# Editing a nanobody against a Poribacteria DUF4878 protein

The target is a DUF4878 domain-containing protein from a Poribacteria bacterium. Its site spans helices, strands and the loops between them, mixing nonpolar patches with charged side chains.

Target sequence: MKPRYLLLSILLILACSNRNTPQAVCEDFIYNYYQRADQTAALQLSHALAAEKLTDEIARVSEVRTPGQQVDEMPKIEYELIGKEEESTHVLFNYKLTIEIRGATTHTRKVVIQTEQIDGRWKVVNFDEY

Starting nanobody: QVQLQESGGGLVQAGGSLRLSCTTSGFTSSNYYLSWFRQAPGEEREFVGAIKWSDGGTYYADSVKGRFTISRDNAKNTFYLQMNSLKTEDTAVYYCAASDYPIGLIVSAKYYQYWGQGTQVTVSS

Predicted starting complex, target first:
Amino acid sequence: MKPRYLLLSILLILACSNRNTPQAVCEDFIYNYYQRADQTAALQLSHALAAEKLTDEIARVSEVRTPGQQVDEMPKIEYELIGKEEESTHVLFNYKLTIEIRGATTHTRKVVIQTEQIDGRWKVVNFDEY
Amino acid sequence: QVQLQESGGGLVQAGGSLRLSCTTSGFTSSNYYLSWFRQAPGEEREFVGAIKWSDGGTYYADSVKGRFTISRDNAKNTFYLQMNSLKTEDTAVYYCAASDYPIGLIVSAKYYQYWGQGTQVTVSS
């Protein structure tokens, strides 16, 4: 009698958090691009102008490291949502990043991230720092 | 092709001041960091400070904070290292460098794609 294994399989599928939302995609983008310096993982979350920027950046970065390579000195990055604008076809997010790097001063940056739904998936379509 | 060139190095007495310049050309993006590194004999290159080209935000190593200032002149494609209250331990070859990496990597020399030739700064007692 093994009905418990079928229920566990269903529960594992149902317990997956929904990362297909505008804000979840932004959080995953910030983690991969800023915290991890992983432009390849960030590109997988991206489309349109964001994907073009990352593709160009990866080509240049590959001269000095493999994209996705573990880096020796990982920053401590905290982020705070400071603005959100919902439109019919896209969502804009403004974040304040606090960046703490060993041996250097703590600094803040602002980033705007634009998301759109492409074929049922939310994607980052542009990002800029200001 | 991106090019960087330092100038302004020299001999100065401890407690004195010196300003280094780095002239840049060939950039096709404004989303990059321009940095100063220094290397004393027998040591690895050490981060001194950086400026974000697009907005002028600056970052400094703890060892130089309050003594060194980075600035830029966009019209001349040049950024500067103003060094005040110089100490003998500031003696090194100073390099400018550029990267379009995310900010988290700006302190590590191995993630910079572009480098100047270096300029010697010697601080005498």
């Amino acid at each position: 009698m093994k009905p418990r294994y079928l229920l566990l399989s269903i529960l594992l599928i149902l317990a997956c958090s929904n990362r297909n939302t505008p804000q979840a995609v932004c959080e995953d983008f910030i983690y991969n691009y800023y915290q991890r310096a992983d432009q390849t993982a960030a590109l997988q979350l991206s489309h349109a102008l964001a994907a073009e920027k990352l593709t160009d950046e990866i080509a240049r970065v590959s001269e000095v490291r493999t994209p996705g390579q573990q880096v020796d000195e990982m920053p401590k990055i905290e982020y705070e949502l400071i603005g959100k604008e919902e439109e019919s076809t896209h969502v804009l997010f403004n974040y304040k990043l606090t960046i703490e790097i060993r041996g250097a001063t703590t600094h803040t940056r602002k980033v705007v991230i634009q998301t759109e739904q492409i074929d049922g998936r939310w994607k980052v379509v542009n990002f800029d720092e200001y | 092709q991106v090019q960087l060139q330092e100038s302004g190095g020299g001999l100065v007495q401890a407690g004195g001041s010196l300003r280094l310049s780095c002239t840049t050309s060939g950039f096709t993006s404004s989303n990059y960091y321009l940095s100063w590194f220094r290397q004393a004999p027998g040591e690895e290159r050490e981060f001194v400070g950086a400026i974000k080209w697009s907005d002028g935000g600056t970052y400094y190593a703890d060892s130089v904070k309050g003594r060194f200032t980075i600035s830029r002149d966009n019209a001349k494609n040049t950024f500067y290292l103003q060094m005040n209250s110089l100490k003998t331990e500031d003696t090194a070859v100073y390099y400018c460098a550029a990267s379009d990496y995310p900010i988290g990597l700006i302190v590590s020399a191995k993630y910079y794609q572009y480098w100047g030739q270096g300029t010697q700064v010697t601080v005498s007692s």

All structures and binding changes here are computed predictions, with nothing measured. Numbering runs sequentially along each chain, without an antibody scheme. Each step edits the parent sequence, meaning the best design so far.

## CDR3 and CDR2 across the site

Would dropping D100R mean missing a better binder? No, predicted binding declines. Binder D100, in CDR3, rests against target R60 and forms a salt bridge with it. Arginine puts a positive charge opposite another, a plausible cause, although the variant cannot be placed reliably on the target.

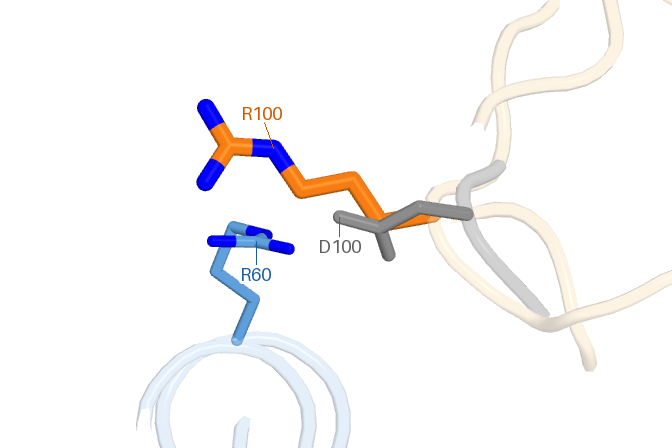
D100R is overlaid on the parent pose beside target R60, with the old side chain gray, the new one orange and the target blue. In every panel, a dashed line is a polar contact in that particular model; a bond that most other predictions lack is treated as absent in the text.

Does K52V/G57S sacrifice binding strength? No, predicted strength is about the same, and the parent sequence stays. In CDR2, K52 pairs with target E129 but sits near the like charge of target R109. Valine gives up both interactions and lies against R109, which the new serine only grazes. Gains and losses may cancel.

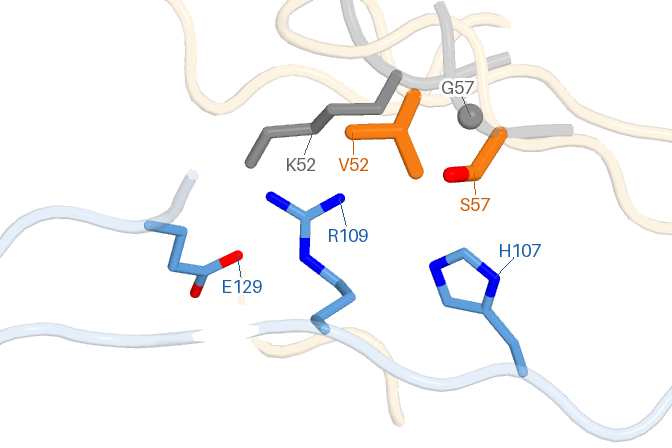
K52V/G57S is shown with target H107, R109 and E129.

Does Q113Y help or harm binding? It harms it, in the prediction. Binder Q113, in CDR3, lies against target V64. The tyrosine variant has no dependable pose, so a poor fit for the larger ring is only a guess.

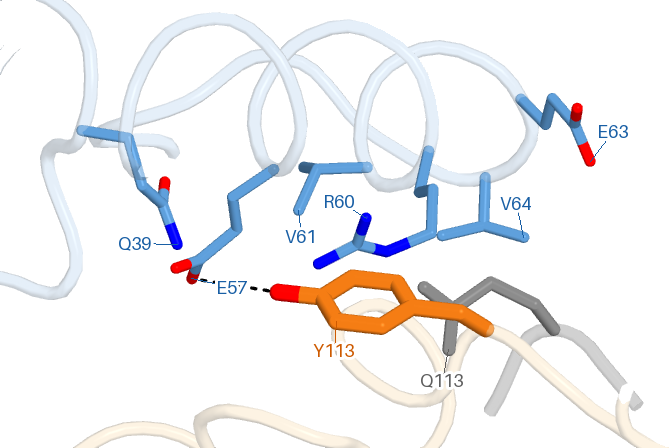
Q113Y is shown with target R60, V61, E63 and V64.

Any binding penalty from P102N/G104F? None is predicted, and no bonus either, so neither edit is kept. N102 preserves proline's contact with target Y33, adds a backbone hydrogen bond to it and reaches target E129. Where G104 makes only glancing contacts, phenylalanine meets target Y34, I77, I99 and R109. The added contacts do not explain the unchanged result.

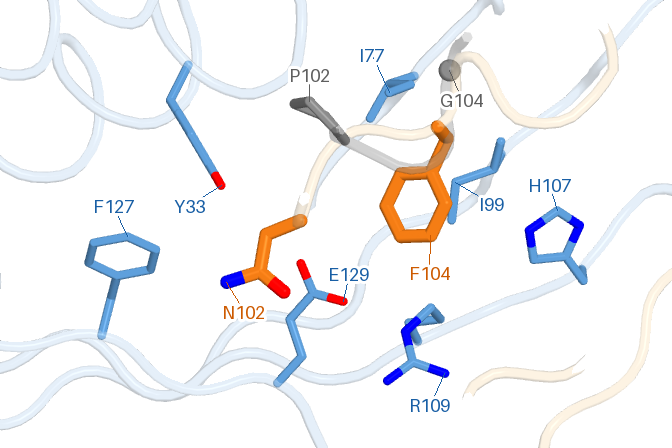
P102N/G104F is shown with target Y33, I77, I99, R109 and E129.

## Around target R60 and R65

Tighter or looser binding after Y101G? Tighter, as modelled, and the edit joins the parent sequence. The CDR3 tyrosine covers target V61, V64 and R65. Glycine surrenders that packing, but its backbone hydrogen-bonds to R65, and binder L105 now reaches that arginine too. Removing the ring may let the loop settle more comfortably.

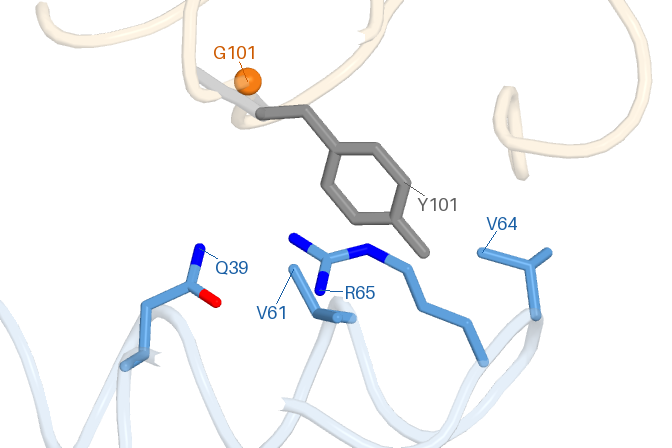
Y101G is shown with target Q39, V61, V64 and R65.

Would skipping G101V/I103F mean missing a better binder? No, binding is expected to decline. Valine loses the backbone bond to target R65, and binder L105 also parts from R65. F103 keeps isoleucine's contact with target I99 but trades target Y34 for H107 and R109. Either enlargement could be responsible.

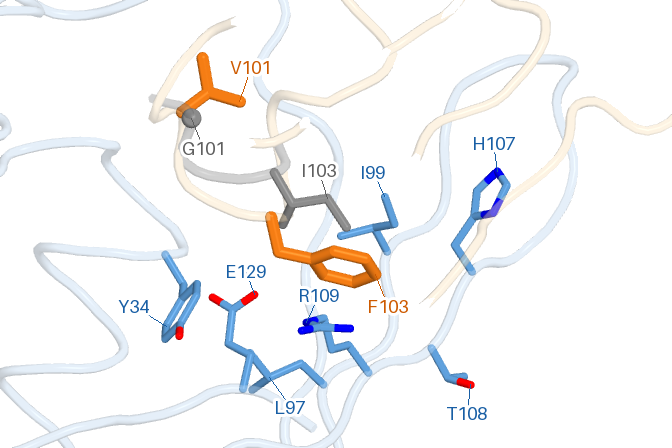
G101V/I103F is shown with target Y34, I99, H107 and R109.

Does Y32T/Y111D cost binding strength? No, predicted strength improves, and both edits carry forward. In CDR1, threonine gives up tyrosine's hydrogen bond and packing with target R60. In CDR3, Y111 lies against target R65 and V71, whereas aspartate keeps the R65 contact and adds a salt bridge. That charge pairing is an attractive explanation, but the edits arrive together, and framework contacts also rearrange, bringing binder F47 onto target I101.

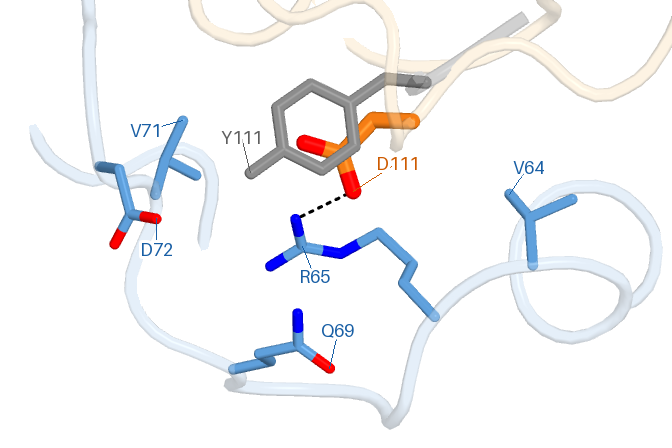
Y111D is shown with target V64, R65, Q69, V71 and D72.

## CDR2 and the target's strands

Does K52V alone help or harm? It harms predicted binding. The salt bridge to target E129 disappears, and valine only brushes target R109. Binder Y33 also loses its hydrogen bond to E129, and binder F47 leaves target I101. Valine seems to offer too little in return.

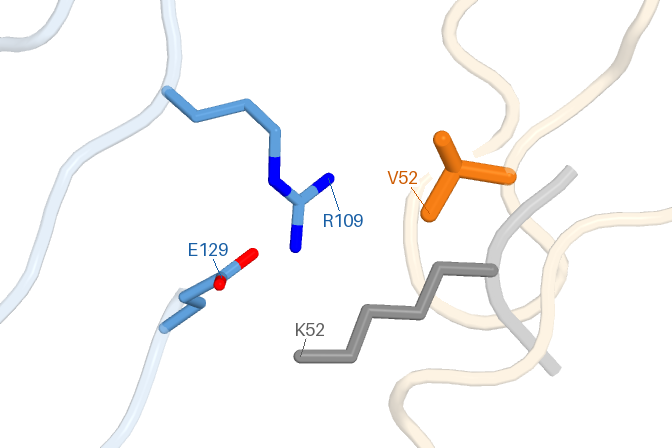
K52V is shown with target R109 and E129.

Any binding penalty from K52V/V107T? Yes, a penalty is predicted. V52 now rests on target R109, but both links to target E129 are again lost. In CDR3, V107 touches target E73, M74, P75 and I101, while the similarly sized, more polar threonine keeps only I101. Since K52V is unfavorable alone, threonine's share is unclear.

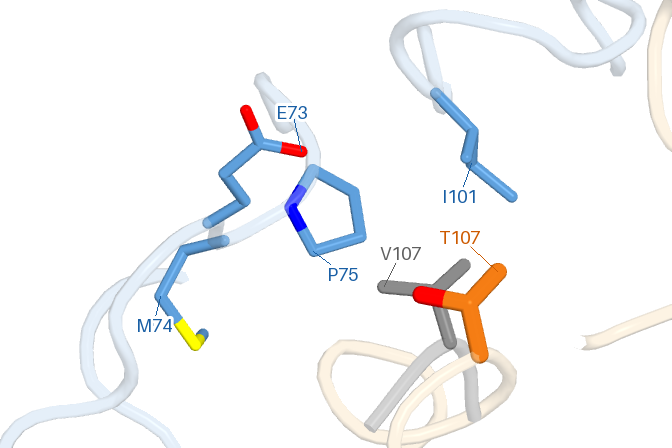
V107T is shown with target E73, M74, P75 and I101.

## CDR3 and its neighbors

Tighter or looser after Y59Q/D100N/D111Q/Q113F? Far looser, by prediction, with no reliable pose. The edits neutralize the aspartates paired with target R60 and R65. They also remove a CDR2 ring from target H107 and R109, and the glutamine that hydrogen-bonds to the backbone of R60. These losses probably add up, but cannot be separated.

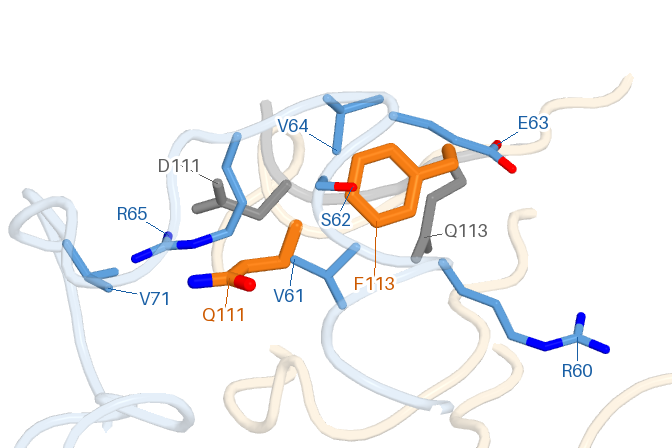
D111Q/Q113F is overlaid on the parent pose near target R60, V64, R65 and V71.

Would passing over G101R/G104R/D111P/Y112F forfeit a better binder? No, predicted binding falls sharply, and no trustworthy pose emerges. Two lightly contacting glycines become long, positive residues near target R60 and R65. Proline removes the R65 salt bridge and constrains the backbone, while the replaced Y112 only skims target V64. Crowding and repulsion are both plausible.

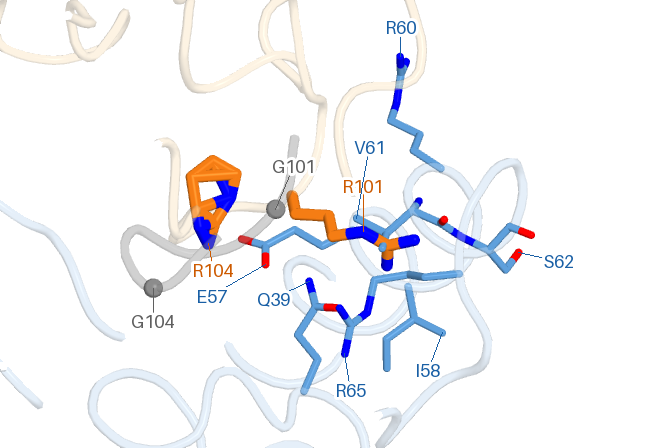
G101R/G104R is overlaid on the parent pose near target Q39, E57, R60, V61 and R65.

Does G101V alone sacrifice binding strength? Yes, a great deal in the prediction. Glycine only brushes target Q39, E57 and V61, yet valine leaves the complex without a convincing arrangement. This position may need glycine's small size or backbone freedom, which a branched side chain cannot supply.

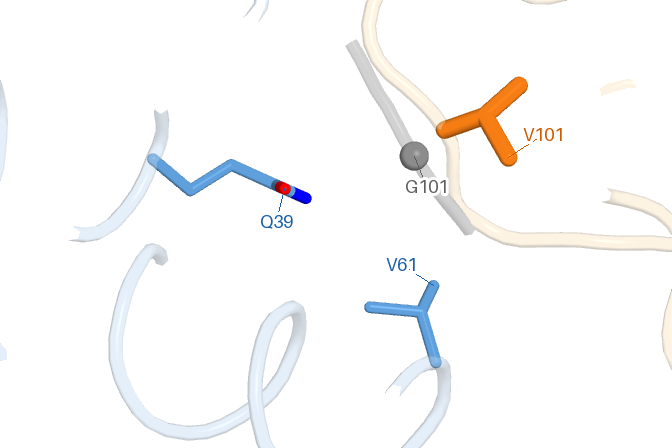
G101V is shown with target Q39 and V61.

Does K52D/T58L/G104V/L105I help or harm? It greatly harms predicted binding, and the pose is uncertain. Aspartate reverses the charge paired with target E129. Isoleucine reshapes the leucine lying on target A37, R65 and V71, while the lightly contacting binder T58 and G104 grow bulkier. No single edit can be blamed.

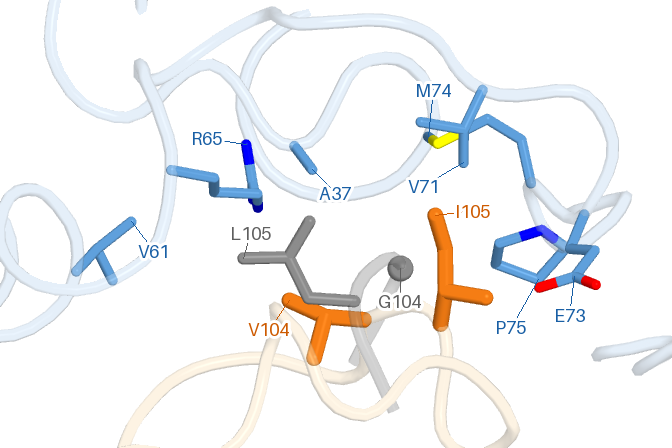
G104V/L105I is shown with target A37, R65, V71, M74 and P75.

Any binding penalty from K52V/S99G/V107T/K110S? None; the prediction is a bonus, and all four enter the parent sequence. V52 exchanges the target E129 salt bridge for packing on target R109. T107 keeps valine's contacts with target P75 and I101 and hydrogen-bonds to the backbone of target E73. S110 gives up lysine's salt bridge to target D72, and binder position 99 has no lasting contact either way.

Because K52V/V107T fares worse on the same parent, adding S99G/K110S makes the difference. That pair may let CDR3 adjust so that threonine's hydroxyl finds a partner.

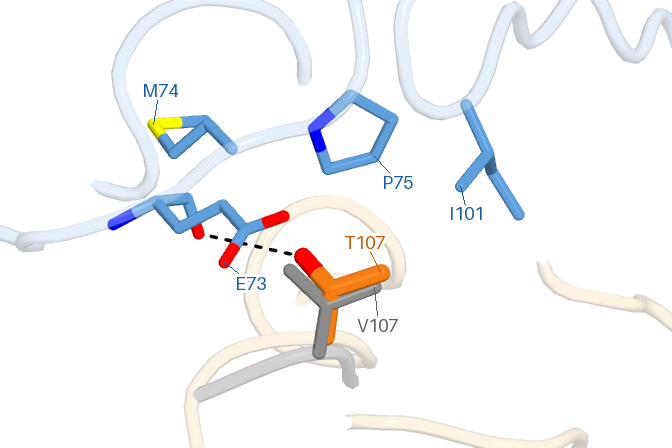
V107T is shown with target E73, M74, P75 and I101.

Tighter or looser after D55N/T58H/G101Y/Y112I? Much looser, as computed, with no credible pose. In the parent, D55 forms a salt bridge with target R109, T58 makes a backbone hydrogen bond to target H107, and Y112 grazes target V64. The lost charge and renewed bulk at binder position 101 are both suspects.

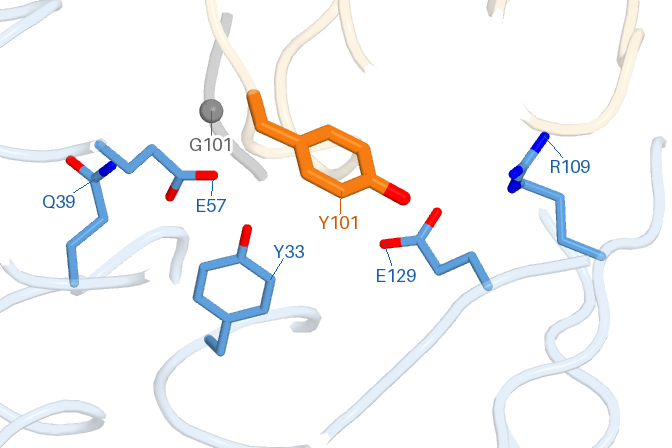
G101Y is overlaid on the parent pose near target Y33, Q39, E57, R109 and E129.

## CDR3 along the helical edge

Would leaving out G101V/D111Y mean missing a better binder? No, modelled binding drops steeply, and the pose shifts. Tyrosine meets target V61, R65 and V71 and hydrogen-bonds to R65, but loses aspartate's salt bridge and its hydrogen bond to target Q69. Valine retains only one of glycine's faint contacts, with target E57. G101V is damaging alone on an earlier parent, so tyrosine need not be the cause.

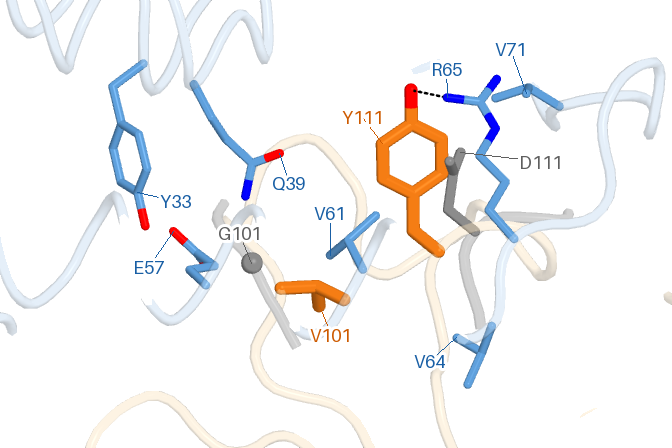
G101V/D111Y is shown with target E57, V61, R65 and V71.

Does A109P give up binding strength? No, predicted strength is roughly preserved, and the parent sequence stays. Neither residue makes steady contact with the target, and this part of CDR3 apparently tolerates proline's rigidity.

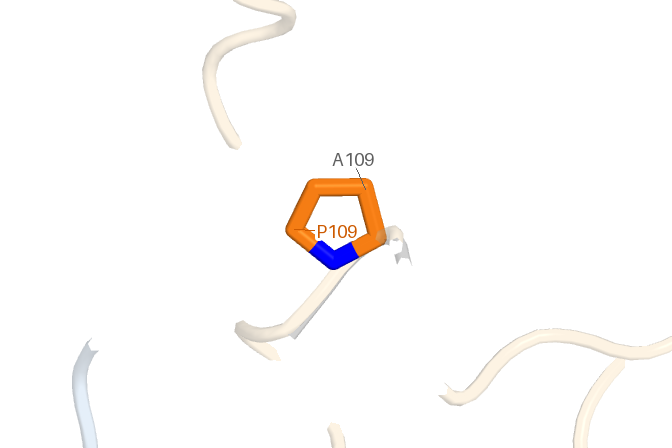
A109P is shown with no target residue near enough to draw.

Does T58S/D100W/G101F/Q113V help or harm? It harms computed binding. Tryptophan lies on target R60 without aspartate's salt bridge, and valine touches target R60 and V64 without glutamine's hydrogen bond. S58 loses the backbone bond to target H107, F101 gains no firm contact over glycine, and binder L105 leaves target R65. Nonpolar contact seems a poor substitute for the polar pairings, though no edit is isolated.

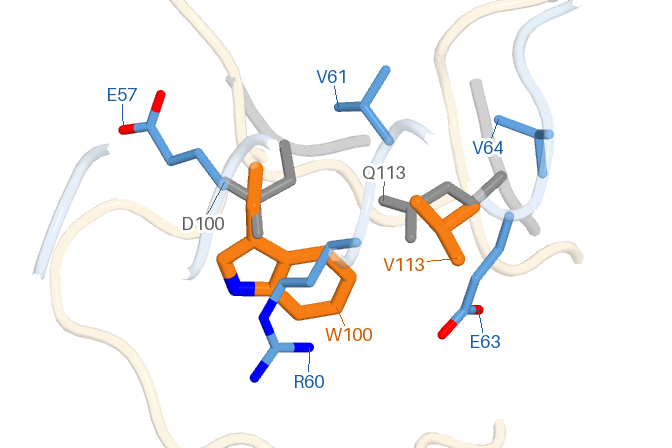
D100W/Q113V is shown with target E57, R60, V61, E63 and V64.

## The whole interface

The best design carries Y32T/K52V/S99G/Y101G/V107T/K110S/Y111D and is predicted to bind far better than the start, with a confidently modelled interface.

Final nanobody: QVQLQESGGGLVQAGGSLRLSCTTSGFTSSNTYLSWFRQAPGEEREFVGAIVWSDGGTYYADSVKGRFTISRDNAKNTFYLQMNSLKTEDTAVYYCAAGDGPIGLITSASDYQYWGQGTQVTVSS

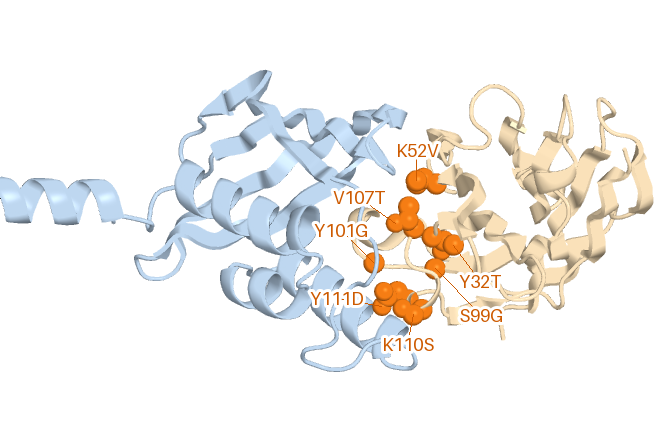
The final complex shows the target in pale blue, the binder in pale orange and the changed side chains as orange spheres.

The predictions favor acidic binder residues facing the target's arginines: D55 at R109, D100 at R60 and D111 at R65. Of these, only D100 is edited alone. Nonpolar packing accompanies them, with binder P102 on target Y33, I103 on target Y34 and I99, and L105 on target A37 and V71. Binder F47 and Y59 lay aromatic rings on the strands, while polar T107 and Q113 hydrogen-bond to the target's backbone.

They also favor glycine at binder position 101, despite its sparse contacts. K52V/V107T is favored only alongside S99G/K110S, so those edits are best kept together. The changes to avoid, by these predictions, are bulk at binder position 101, positive charge at 100, an aromatic ring at 113, and combinations that strip away the salt bridges to the target's arginines.